User: The target is a glutaredoxin from Actinomycetes, possibly just one domain of it: MTSSPITGTTTATITLVVSSGCHFCRDAQDALEEIGHDFPIQVRSIDLRSREGLRLAQQFRASMSPLVLVDGQFLSAGRLPRGKLRAVLSARAAQARTAS

The starting binder is a nanobody, numbered sequentially along its chain: QVQLVESGGGLVQAGGSLRLSCAASGRLILINAIGWFRQAPGKEREFVAAIDWIDGNTYYADSVKGRFTISRDNAKNTVYLQMNSLKPEDTAVYYCAARRILELSTEPESYDYWGQGTQVTVSS

A model of the two together, with the target as the first chain:
Amino acid sequence: MTSSPITGTTTATITLVVSSGCHFCRDAQDALEEIGHDFPIQVRSIDLRSREGLRLAQQFRASMSPLVLVDGQFLSAGRLPRGKLRAVLSARAAQARTAS
Amino acid sequence: QVQLVESGGGLVQAGGSLRLSCAASGRLILINAIGWFRQAPGKEREFVAAIDWIDGNTYYADSVKGRFTISRDNAKNTVYLQMNSLKPEDTAVYYCAARRILELSTEPESYDYWGQGTQVTVSS
């Protein structure tokens, strides 16, 4: 099936709050690139030292980079958990399909 | 891979306006921002304006603030540079460029994907 059902699936926004020298950030990019083949996502990066980055890190009490959000909701801090992310995106897609 | 194609350049009298377009295609998930740079003959390439790919926050060089506006059409994956009140010193080749998702620096060296450029010539 080619992409984009008219009704079921909208693009999820993945937010990464990152710092320079971030050990796990390349791993997170690799994970998102792979997962993006299977789910409609878009990714935004925010510098931890920016006003918004600091606010988010404080809000979610993130002590490790990257802080990862899905549609504004906390997913992880540190190494991106691929299985958890796929589960969240799968549930989101299933809910959208059921509602339509 | 990301491809950028500029259009809209040309010759205009001082005080006039032009709108440049930058059409982006390819693996856009890899992109954090798209911007415009320019290079006049014998000069270094300089930053003009940029827009964050998702959030739409905009940034301008001091020399163009108030005269140039950068914007994005999400449906067309196209970024525009509206250039008003053009001056002869705005004469340059204008380049569209894209910054990768993990790149935090805004310096020209942080842009990995570049268009071929479009000439803007402002006559007095």

Where do they meet?

Advisor: The site spans helical target residues from C25 to H37 and strand residues L16, V18, I41 to S45 and D47. Initially, the binder's R27 pairs with E33 and hydrogen-bonds to H37, its I29 rests on I41 and V43, its I54 lies against Q42 and R44, and its D55 forms a salt bridge with R44. All structures and binding outcomes here are computed predictions, not measurements.

User: The binder's E103, in CDR3, has no steady contact with the target. How does E103K rank against the starting design?

Advisor: The variant is predicted to bind far more strongly and becomes the reference, the design that further mutations build on. K103 makes no lasting contact either, so direct contacts don't explain the gain. Reversing the charge may favor this loop arrangement or suit nearby acidic target residues.

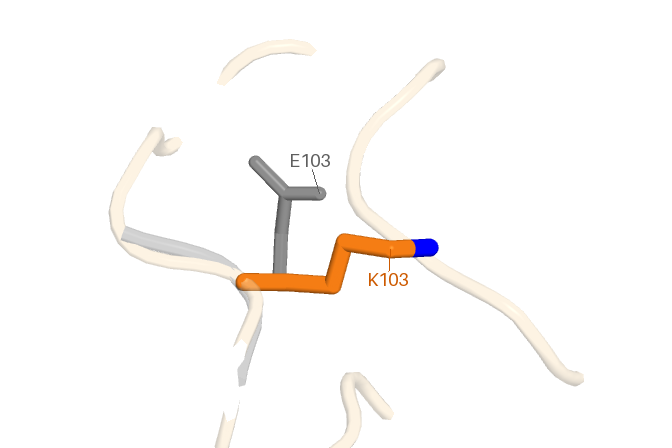
E103K, with the old side chain gray and the new one orange; target residues, blue in these close-ups, are too distant to appear. These views use one predicted model apiece and draw its polar contacts as dashes; some don't hold up in repeat predictions, and the text doesn't count them.

User: In this reference, CDR3's L104 sits against the target's V18 and D47. What would you expect from L104I?

Advisor: Expect much weaker binding. The variant has no reliable modelled placement. Isoleucine is just as hydrophobic but branches closer to the backbone, so shape may matter here.

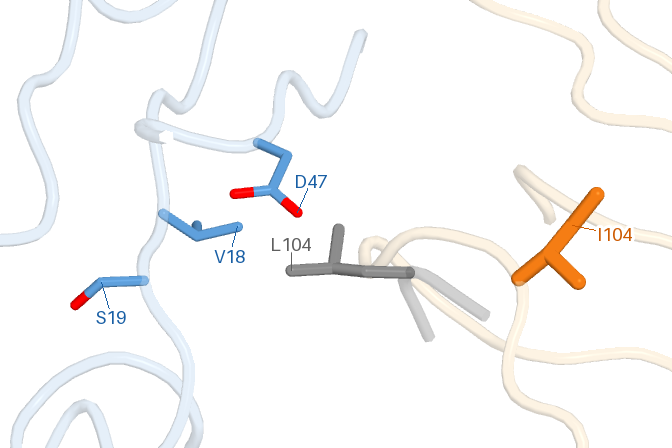
L104I beside the target's V18, S19 and D47.

User: I54, in CDR2, leans on the target's Q42 and R44. Is I54M likely to hurt?

Advisor: Yes, it likely does. M54 keeps both partners, but the binder's N32 loses its hydrogen bond to the target's S45 backbone. Flexible methionine may brace the binder against the strand less firmly.

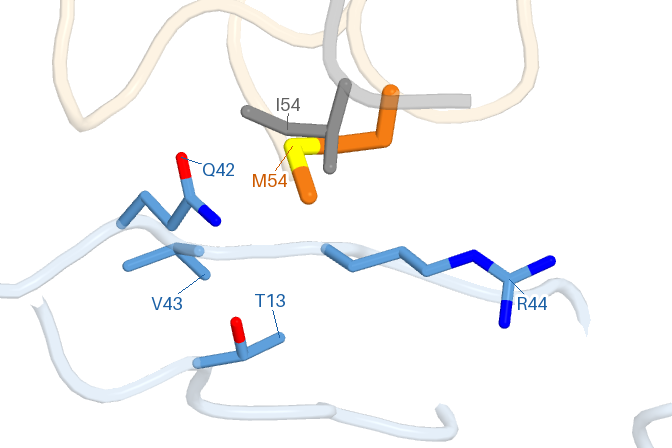
I54M with the target's T13, Q42, V43 and R44.

User: CDR3's L102 touches C25 and Q29 on the target helix. Does L102I help or hurt?

Advisor: It hurts badly in the prediction, leaving no trustworthy pose. Leucine's branch, farther from the backbone, may fit against the helix in a way its isomer cannot copy.

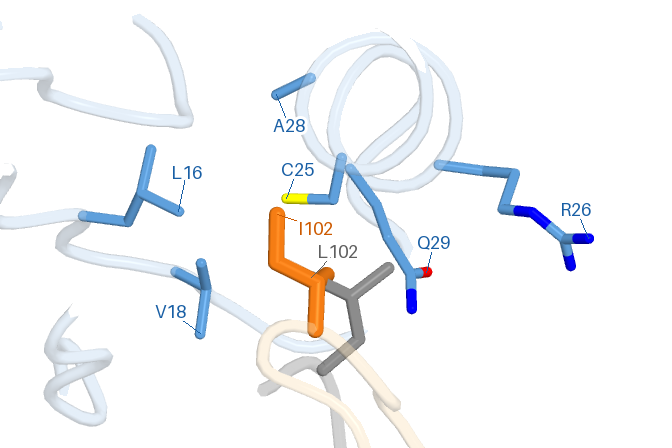
L102I among the target's L16, V18, C25, R26, A28 and Q29.

User: L30, in CDR1, rests against the target's E33. Which binds more strongly, L30A or the reference?

Advisor: The reference, by a wide predicted margin. The variant finds no convincing position. Alanine is probably too short to cover the nonpolar stem of E33.

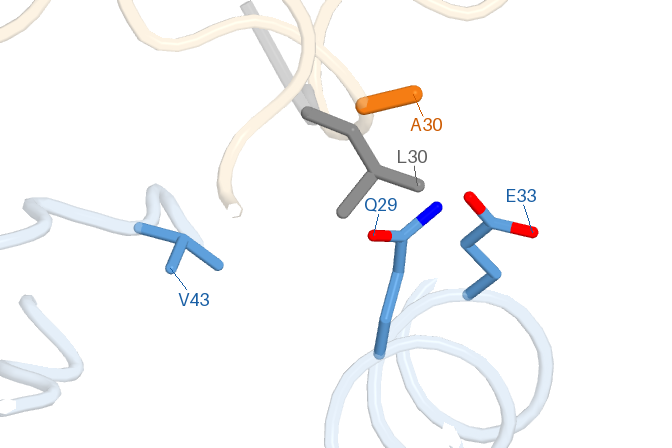
L30A near the target's Q29, E33 and V43.

User: And if that same leucine beside E33 becomes arginine, L30R?

Advisor: Expect far weaker binding, again without a dependable pose. Although arginine could in principle pair with glutamate, this spot seems to need nonpolar packing more than an opposite charge.

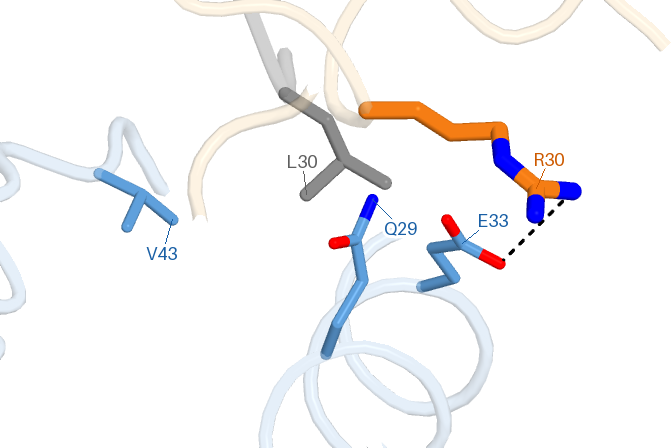
L30R near the target's Q29, E33 and V43.

User: Would L104K, replacing the leucine on the target's V18 and D47, harm the interaction?

Advisor: Yes, the predicted loss is large. K104 holds no steady contact, even with acidic D47, although the binder's L30 now reaches the target's V43. Lysine is probably a poor cover for hydrophobic V18.

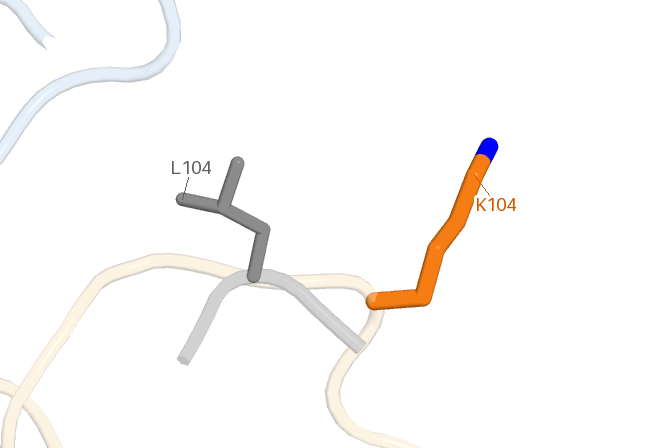
L104K, with the old binder laid onto the new pose and no target residue close enough to draw.

User: Does L30F, a ring in place of the leucine touching the target's E33, help or hurt?

Advisor: It is predicted to hurt. F30 reaches the target's Q29, L32, E33 and V43, and the binder's L28 and I29 gain backbone hydrogen bonds to the Q42–V43 stretch. However, the binder's I101 loses its backbone bond to S45, and its L102 leaves Q29. The ring seems to improve CDR1's contact at CDR3's expense.

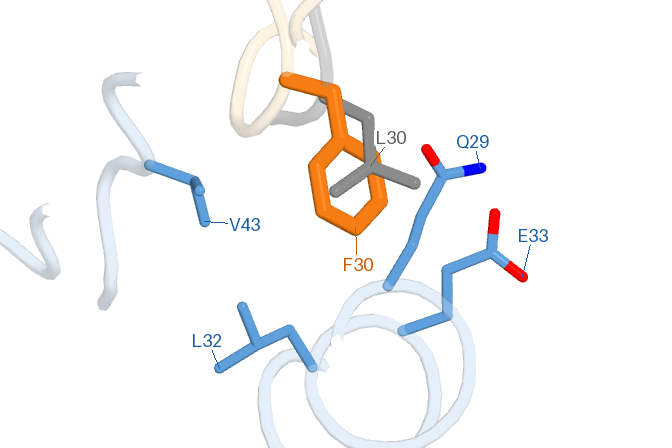
L30F with the target's Q29, L32, E33 and V43.

User: I101 lies against the target's Q29 and V43, and its backbone hydrogen-bonds to S45. How does I101L compare with the reference?

Advisor: The reference appears far stronger, and the variant cannot be placed with confidence. Isoleucine favors an extended backbone, which may help it fit between helix and strand while keeping that bond.

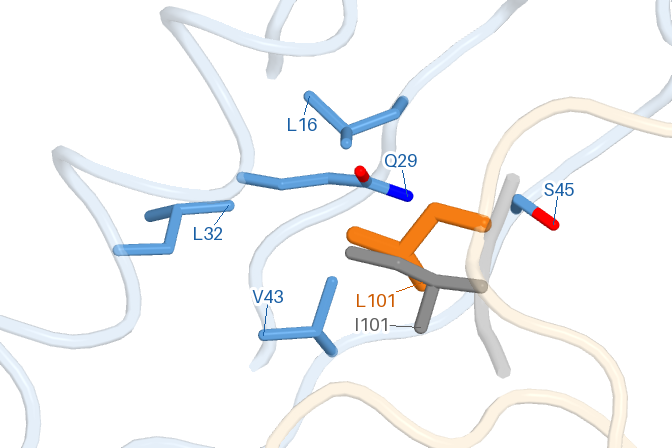
I101L among the target's L16, Q29, L32, V43 and S45.

User: CDR1's N32 hydrogen-bonds to the target's S45, including its backbone. What should N32Y do?

Advisor: Expect much weaker binding, with no credible pose. Tyrosine is probably too bulky here and cannot reproduce the short amide's bonding geometry.

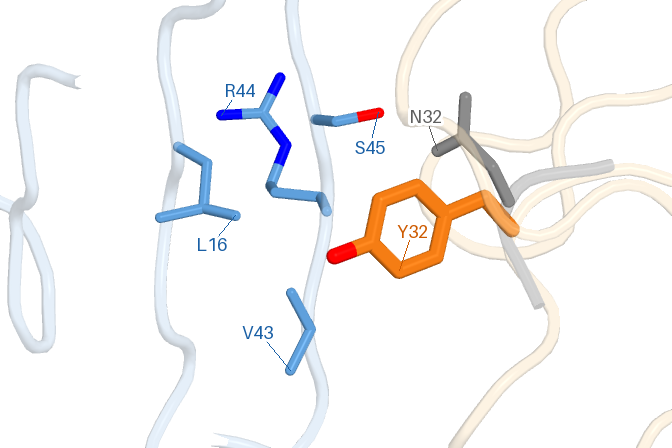
N32Y laid onto the earlier design's pose, near the target's L16, V43, R44 and S45.

User: CDR3's R100 forms a salt bridge with the target's E33. Is R100E likely to hurt?

Advisor: Yes, severely, according to the prediction. E100 only grazes the target's Q29, and the binder's N32 loses its bond to the S45 backbone. Losing arginine's reach and positive charge beside an acidic residue is a plausible cause.

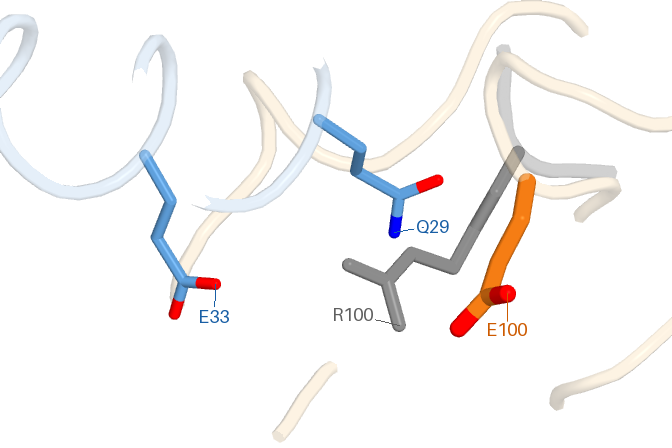
R100E with the target's Q29 and E33.

User: CDR1's R27 now hydrogen-bonds to the target's E33 backbone and rests on H37. Does R27H help or hurt?

Advisor: It is predicted to hurt a great deal. H27 still touches H37, but the bond to E33 goes, as does the one from the binder's N32 to the S45 backbone. Histidine is probably too short to engage both helix residues.

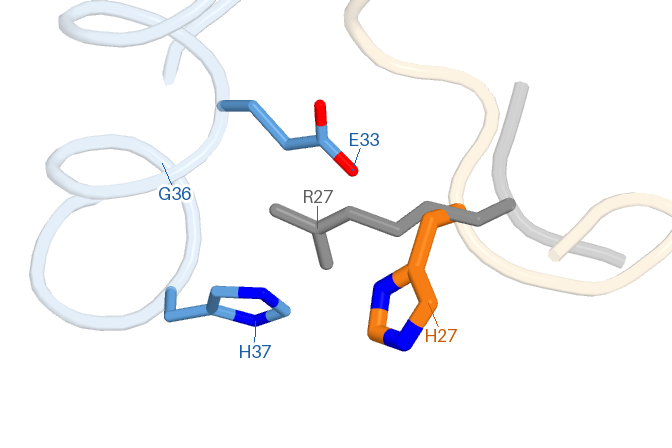
R27H beside the target's E33, G36 and H37.

User: CDR3's T106 makes no lasting target contact. Which ranks higher, T106N or the reference?

Advisor: The variant appears stronger and becomes the reference, carrying both E103K and T106N. N106 has no steady contact either, so the cause is unclear. Asparagine may better suit the loop's bound shape.

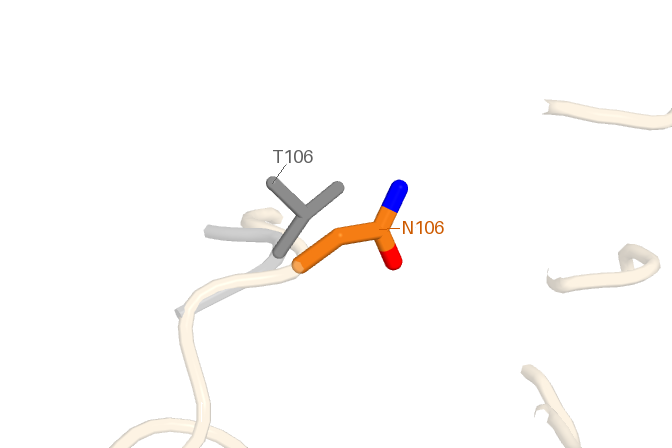
T106N, with no target residue close enough to draw.

User: L30 still lies against the target's E33. What would you expect from L30V?

Advisor: Expect weaker binding. V30 keeps the E33 contact but probably fills the space less well. Together with alanine, arginine and phenylalanine, this suggests a preference for a nonpolar side chain of leucine's size.

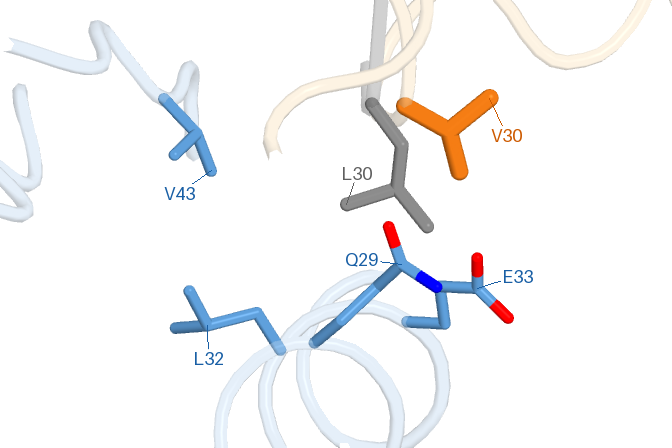
L30V with the target's Q29, L32, E33 and V43.

User: In this reference, R100 only brushes the target's Q29 and E33. Would R100S do harm?

Advisor: Yes, predicted binding falls sharply. S100 just skims Q29, and the binder's N32 again loses its bond to the S45 backbone. Since neutral serine also fares poorly, repulsion alone is unlikely to explain R100E. Arginine may contribute longer-range attraction or support the loop.

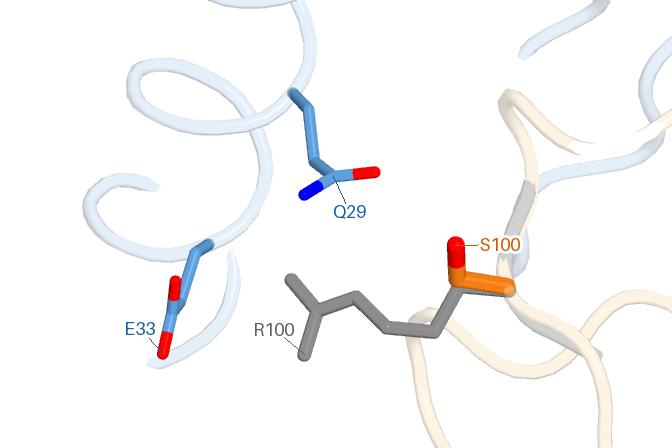
R100S near the target's Q29 and E33.

User: L104 still touches the target's V18 and D47. With T106N present, does L104I help or hurt?

Advisor: It again hurts greatly in the prediction. This time I104 keeps both partners, but the binder's N32 loses its bond to the S45 backbone. The altered branching may shift the binder enough to disturb contacts elsewhere.

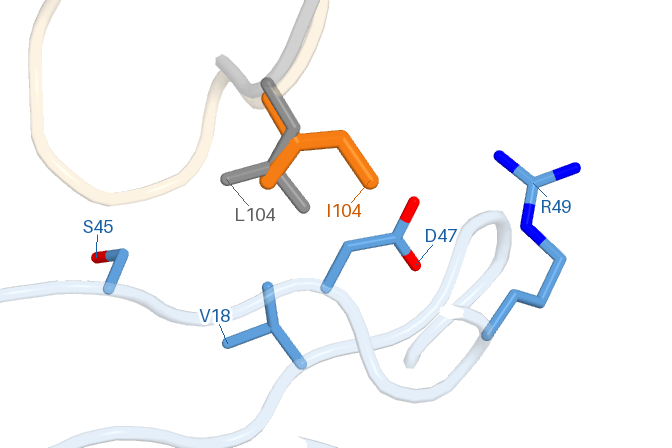
L104I with the target's V18, S45, D47 and R49.

User: Which design comes out best overall?

Advisor: The one carrying E103K and T106N: QVQLVESGGGLVQAGGSLRLSCAASGRLILINAIGWFRQAPGKEREFVAAIDWIDGNTYYADSVKGRFTISRDNAKNTVYLQMNSLKPEDTAVYYCAARRILKLSNEPESYDYWGQGTQVTVSS

It is predicted to bind far more strongly than the starting design, though the modelled interface is only moderately certain.

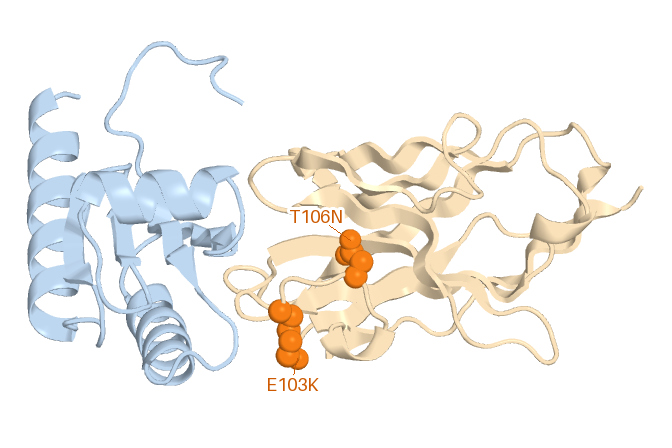
The final complex, with the target pale blue, the binder pale orange and the changed side chains as orange spheres.

User: So what does this target want from a binder?

Advisor: The predictions favor closely fitted aliphatic side chains across its helix and strands. In CDR3, that means I101 on the target's Q29 and V43, L102 on C25 and Q29, and L104 on V18 and D47. Elsewhere, the binder's L30 covers E33, and its I54 covers Q42 and R44.

Polar contacts surround this packing. The binder's R27 spans E33 and H37, its R100 lies near E33, and its N32 and I101 backbone bond to S45. The binder's I29, on G36 and I41, and D55, paired with R44, also belong to the interface, though neither is varied here.

The predictions argue against swapping leucine and isoleucine in CDR3, resizing position 30, charging 30 or 104, enlarging 32, putting methionine at 54, or replacing R27 or R100. Many weaker variants lose a hydrogen bond to the target's S45, so those bonds look worth preserving. The predicted gains come from lysine at 103 and asparagine at 106, loop positions that make no steady contact with the target.